Student: How does a binder grip a surface where acidic side chains lie among aromatic rings, given that burying a charge means stripping away its water? The target is a DUF4432 domain-containing protein from Gammaproteobacteria, and the binder is a nanobody.

Target: MSPVATASALHDVLTNHADYPHDYQIIYHSNFGKPILEEGARFLAPISSISPFNDYAKAGLKTWQTYAGPTKGFDEMVFNIQPLADDNHQTLAAVVNKAGDKGASIQFDTRQLPVLTLWKNTDTEKQGYVTGIEPGTSYAYPVTIEREQKRVKQLQPGASTQFDLTYTLLHSSEQVADVEKKIAAIQGDTKVTEDETPIAKE

Starting nanobody: QVQLVESGGGLVQAGGSLRLSCAASGSTVSKLYVGWYRQAPGKQRDFLAVIRTAGSISYADSVKGRFTISRDNAKNTAYLQMNSLKVEDTAVYYCAAVPSVRLATEYWGQGTQVTVSS

Modelled complex:
């Protein structure tokens, strides 16, 4: 019997119960480690652009697609991503192991979560060997920057918004290949822009 | 909640030195990015230096070679050693901390005044 996908759907609703408009931001901190994360693991997503969060992360930009093994003295590198989506505004991102037979994917709606933060923390296992694939309404800059960049959203009194994410464990090469195929289809002929200039230097 | 208290500011002659301290509570300093910033009246807040959780350090170009950031885990304190001080270093100096740059919450101290006289 073929295993049904090991998937979990998250449906969050945010409601403004106040009498005045309120700003909101959300980032989903979806973290992945062993046994998926290892030297030669890959990050997969259809993207239009990627840039380092700060000057420190510039050194990791050219290798954004791959993970190193646990590295003593590694400090996190964070990247700002603009994801691409299909005609129904659906997109996905994944991390897969080196062999391409284990992974995890996150499917989400870019109308709800238009940006993606990639967090790489390939420190030692004891200190934290982990990556974050983090869909959000905004990047992780202070709200003053995000408001200036027009990523802070607002809810009118009584209004609601929702966030729909599907997390899927991939436990075969066929399941990993299906994710790669979906990502390639969304990417199409669009070239990835690697923009070395962060929005804020530190 | 993390709390930061700066100390060590004061009046110093140009060419002199000061060491600022940033005592942390509510978390261990080795689990935080700790940064130093300064703000002169009417100016934007400027980044000076950061020490990251694994120990890597970055400096702003304006202070490289004159300022040194460090931490003492036993005292749960970060330091900014400021040498060869100039009148233009006059500002309120702040320490700030985050567990990760991708988290929106920042913790700030109340600031300590440094005044460099000619």

Tutor: Generally, it must replace that water with polar partners while fitting against the rings. Every structure and binding outcome here is computed, not measured. In the starting model, the binder's CDR2 loop hydrogen-bonds to target Asp75, while CDR3 reaches target Phe53, Glu76, Val78, Trp119 and Glu134. Each mutant is compared with the baseline, the best design so far.

Student: G55D would impair recognition of the target. True?

Tutor: True, predicted recognition is impaired. Gly55 in CDR2 only grazes target Asp75, and the mutant has no reliably modelled placement. Repulsion between the two aspartates is a plausible cause. Gly55 stays.

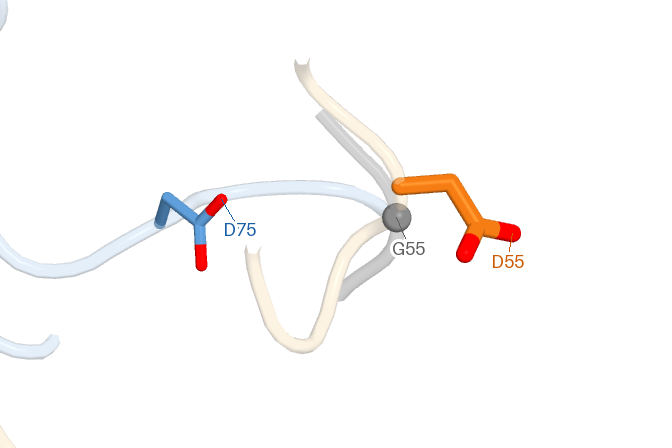
G55D near target Asp75, with the old side chain gray, the new one orange and target residues blue. Only one of the repeated predictions is pictured each time, with dashes for its possible hydrogen bonds; the description keeps to bonds found in a majority of the models.

Student: Is binding increased, decreased or unchanged by V98R?

Tutor: Greatly increased, by prediction, making this the baseline. Val98 in CDR3 has no stable target contact, whereas arginine brushes target Ala140, and binder Gly55 gains a backbone hydrogen bond to target Asp75. A positive charge may suit this acidic site, though such modest contacts hardly explain so large a gain.

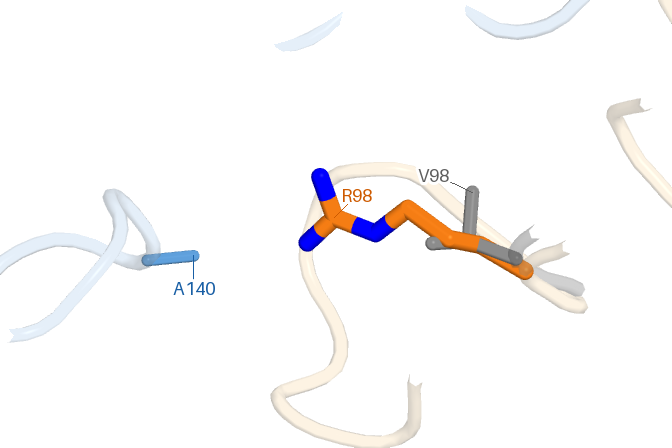
V98R beside target Ala140.

Student: Is Y33V an upgrade or a downgrade?

Tutor: A predicted upgrade, and it joins the baseline. Tyr33 in CDR1 rests against target Glu76 and hydrogen-bonds to it, while valine scarcely reaches it. Lost contacts do not explain an improvement; perhaps the smaller residue relieves crowding.

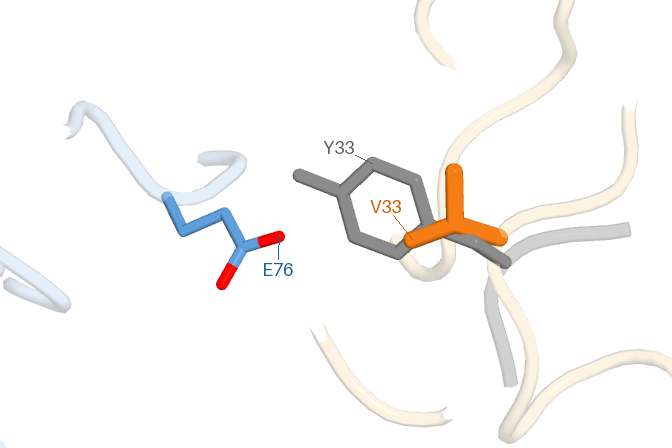
Y33V beside target Glu76.

Student: Does the R102A mutant bind less or more avidly than the baseline?

Tutor: Far less avidly, in the model. Arg102 in CDR3 lies against target Val78 and Trp119 and forms a salt bridge with target Glu134. Alanine keeps the first two contacts but loses the bridge, probably the main cost. A new contact between binder Val50 and target Glu202 does not compensate.

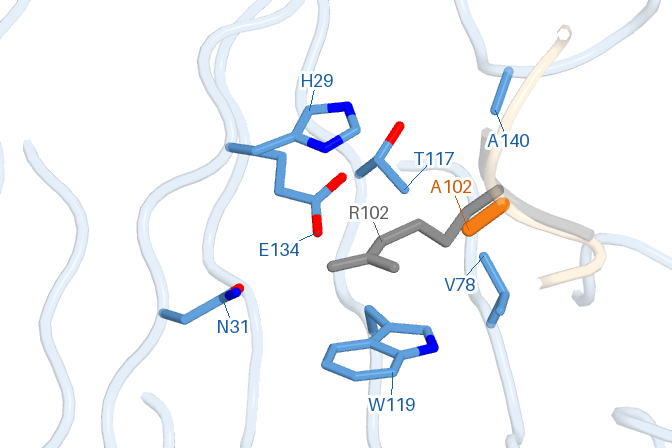
R102A among target residues including Val78, Trp119 and Glu134.

Student: R98D would weaken recognition. Is that so?

Tutor: Yes, predicted recognition is much weaker. In this baseline, binder Arg98 lightly touches target Phe53; with aspartate, the nanobody cannot be placed with confidence. Reversing the charge near an acidic surface may be responsible.

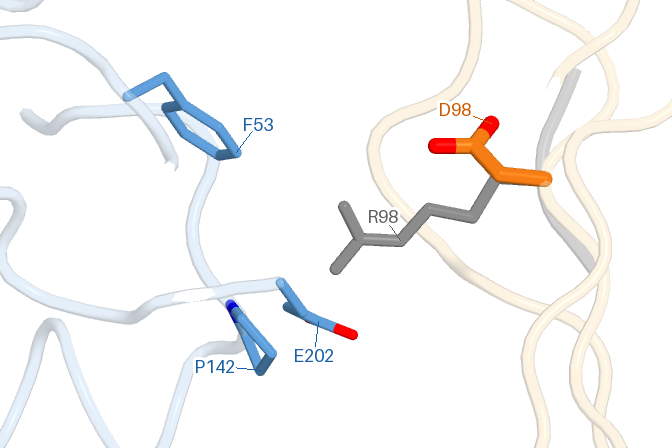
R98D laid onto the earlier design's pose, with target Phe53, Pro142 and Glu202.

Student: How would you classify the effect of R52K on binding?

Tutor: A large predicted decrease. Arg52 in CDR2 sits against target Tyr56 and Asp75. Lysine keeps both contacts and adds a hydrogen bond to the backbone of target Glu76. However, binder Thr53 loses its backbone bond to target Asp75, and binder Ala54 loses contact with target Gly73. Despite retaining the charge, the swap seems to disturb the loop.

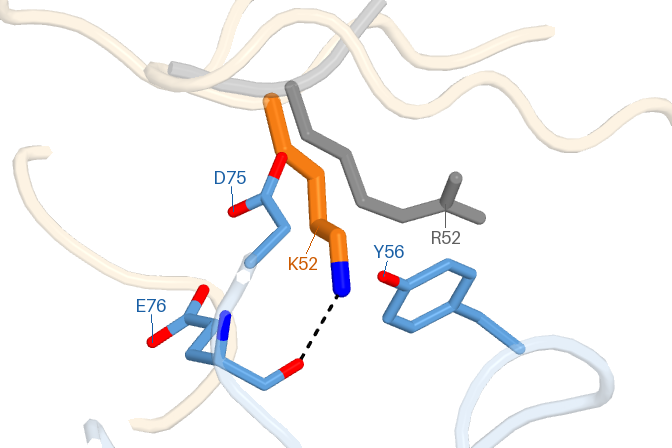
R52K with target Tyr56, Asp75 and Glu76.

Student: Upgrade or downgrade for R102S?

Tutor: A steep downgrade in predicted binding. Of arginine's target partners, serine retains only Trp119. It is polar, but apparently too short to reach target Glu134, and it has no charge to offer.

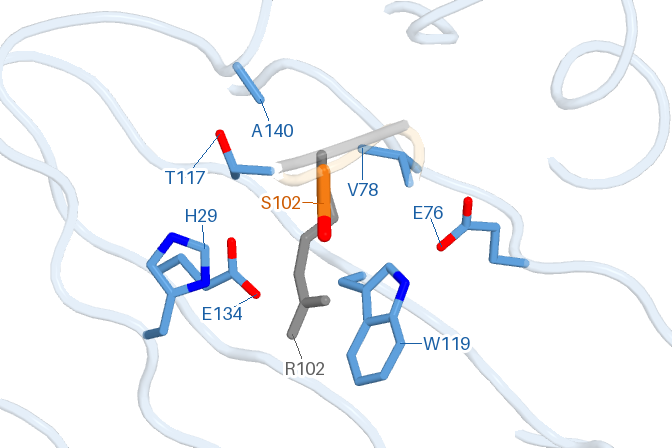
R102S among target residues including Val78, Trp119 and Glu134.

Student: Would the R98Y mutant hold the target less or more avidly?

Tutor: Much less avidly, as computed. Arginine's light touch on target Phe53 disappears, and tyrosine finds no lasting partner. An aromatic ring seems a poor substitute for a flexible, positive side chain here.

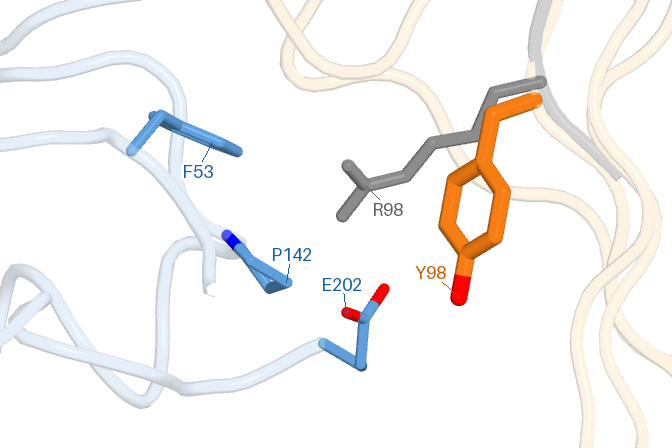
R98Y with target Phe53, Pro142 and Glu202.

Student: True or false: A54S would impair recognition.

Tutor: True, and the predicted loss is large. Ala54 in CDR2 nestles against target Gly73 and Asp75, bonding to the latter through its backbone. Serine also hydrogen-bonds to Asp75, but the Gly73 contact goes. Binder Thr53 and Gly55 lose their backbone bonds to that aspartate, and binder Ser56 leaves target Tyr56. One added hydroxyl appears to upset a whole network.

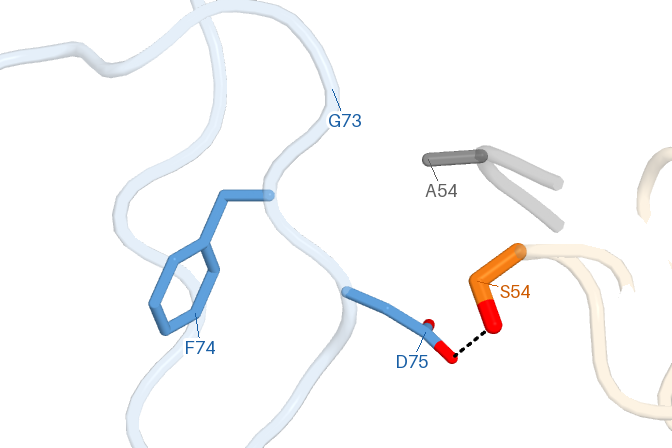
A54S with target Gly73, Phe74 and Asp75.

Student: Does R98M increase binding, decrease it or leave it unchanged?

Tutor: Predicted binding decreases sharply. The baseline's arginine skims target Phe53, while the mutant gives no dependable arrangement to inspect. Methionine is long and flexible but neutral, which suggests that length alone is insufficient.

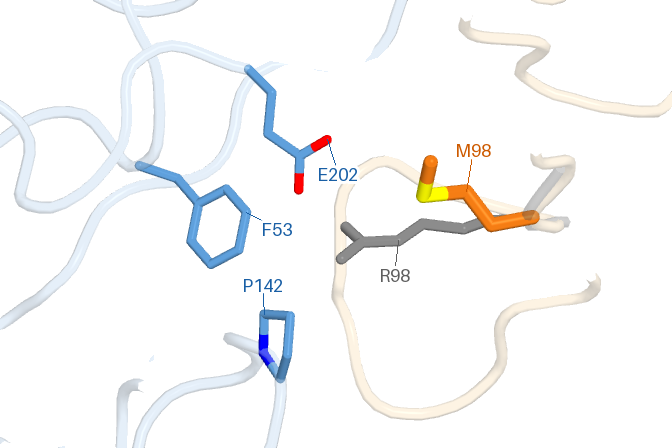
R98M laid onto the earlier design's pose, with target Phe53, Pro142 and Glu202.

Student: Is R102Y a step up or down?

Tutor: A long step down in the prediction, so Arg102 stays. Tyrosine touches target Val78, Trp119 and Glu134 and adds His29, while binder Val50 meets target Glu202. Yet the salt bridge is gone, as with alanine and serine. Extra packing apparently cannot replace it.

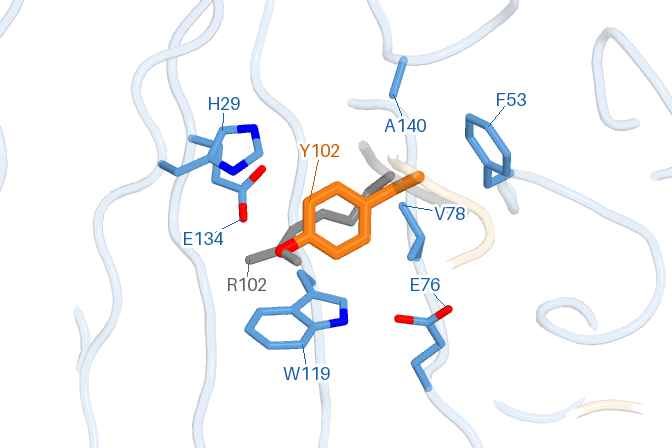
R102Y among target residues including His29, Val78, Trp119 and Glu134.

Student: Does V101Y make the nanobody bind less or more avidly?

Tutor: More avidly, by prediction, and it becomes the baseline. Val101 in CDR3 contacts target Phe53 and Glu76, with a backbone hydrogen bond to the latter. Tyrosine preserves these, reaches target Asn54 and Val78, and hydrogen-bonds to target Glu202. A ring with a polar tip plausibly suits this mixed surface.

Other contacts shift too. Binder Arg102 gains packing and a backbone bond with target His29 but loses packing against target Val78 and Glu134. Binder Glu106 meets target Pro142, and binder Ser56 leaves target Tyr56.

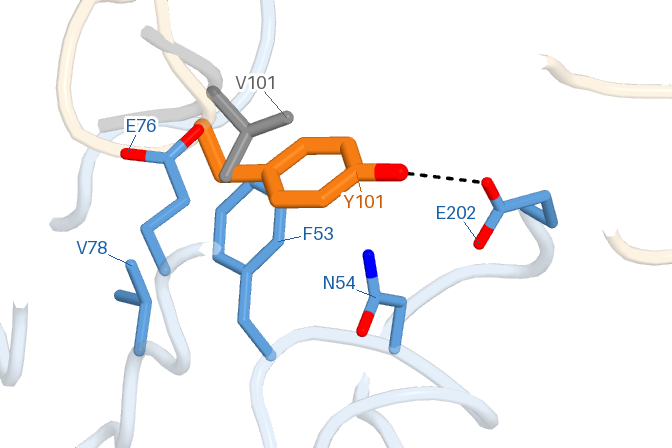
V101Y with target Phe53, Asn54, Glu76, Val78 and Glu202.

Student: Y101P would harm recognition. True?

Tutor: True, modelled recognition suffers badly. Proline still touches target Phe53, Glu76 and Val78, but loses Asn54 and the hydrogen bonds to Glu76 and Glu202, consistent with having neither a backbone NH nor a hydroxyl. Binder Arg102 regains its earlier packing but loses its backbone bond to target His29.

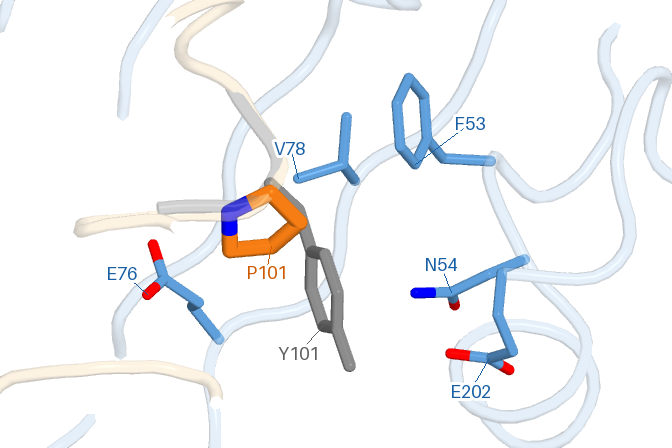
Y101P with target Phe53, Asn54, Glu76, Val78 and Glu202.

Student: Classify binding after R98V: increased, decreased or unchanged?

Tutor: Greatly decreased, as modelled. In the current baseline, binder Arg98 lies against target Phe53 and hydrogen-bonds to the backbone of target Ala140. Restoring valine leaves the docking uncertain, possibly because its short side chain supplies neither that bond nor a charge.

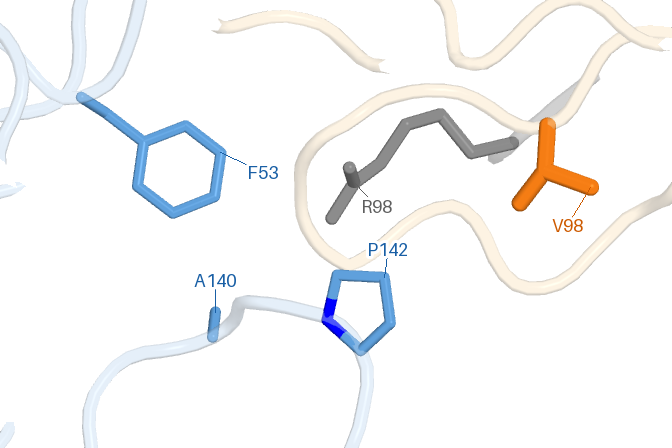
R98V with target Phe53, Ala140 and Pro142.

Student: With binder Tyr101 present, is R98Y an upgrade or a downgrade?

Tutor: Again a large predicted downgrade. No trustworthy arrangement emerges to replace arginine's contacts with target Phe53 and Ala140. Every alternative tried here lacks positive charge, which may be their shared weakness.

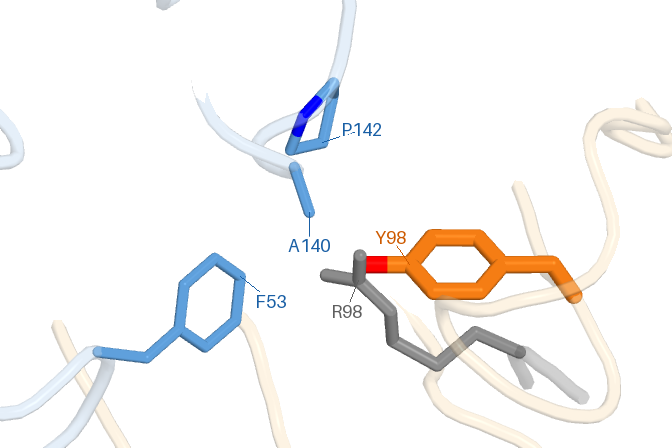
R98Y with target Phe53, Ala140 and Pro142.

Student: Is the Y101L mutant less or more avid than the baseline?

Tutor: Less avid, by prediction, so Tyr101 stays. Leucine keeps contact with target Phe53 and Glu76 but loses Asn54, Val78 and the bond to Glu202. Added packing by binder Val50, Ser56 and Arg102 does not make up for it. The backbone bond to target Glu76 survives, perhaps explaining why leucine costs less than proline.

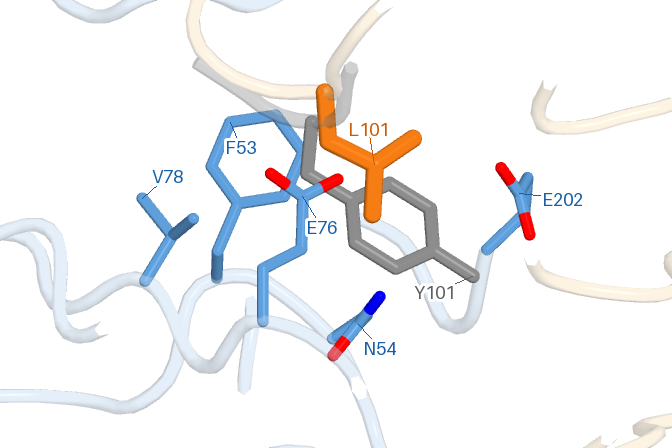
Y101L with target Phe53, Asn54, Glu76, Val78 and Glu202.

Student: Which design comes out best overall?

Tutor: Y33V/V98R/V101Y, which has a confidently modelled interface and is predicted to bind far better than the start.

Final nanobody: QVQLVESGGGLVQAGGSLRLSCAASGSTVSKLVVGWYRQAPGKQRDFLAVIRTAGSISYADSVKGRFTISRDNAKNTAYLQMNSLKVEDTAVYYCAARPSYRLATEYWGQGTQVTVSS

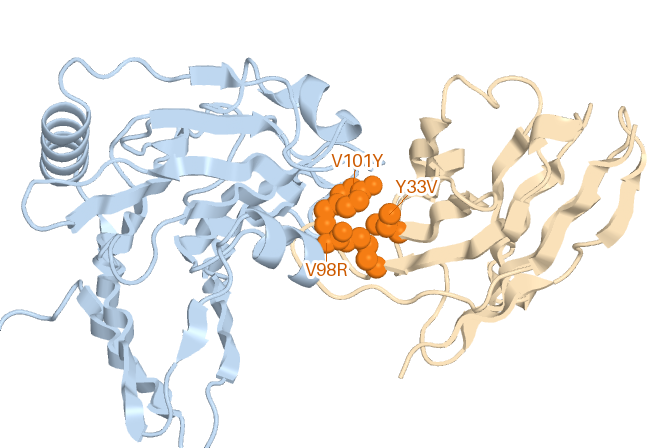
The final complex, with the target pale blue, the binder pale orange and the Y33V/V98R/V101Y side chains as orange spheres.

Student: What does this target want from a binder?

Tutor: In CDR3, the predictions favor Arg102 to pair with target Glu134, Arg98 to meet target Phe53 and the Ala140 backbone, and Tyr101 to combine packing with hydrogen bonds to target Glu76 and Glu202. In CDR2, they favor keeping Arg52 through Ser56 intact around target Asp75, including the small Ala54 and Gly55. At binder position 33, they prefer valine to tyrosine.

They argue against acids at binder positions 55 and 98, neutral replacements for either CDR3 arginine, and proline or leucine in place of Tyr101. Even the conservative swaps R52K and A54S fare poorly, so the predictions favor preserving CDR2's backbone hydrogen bonds over adding a new contact.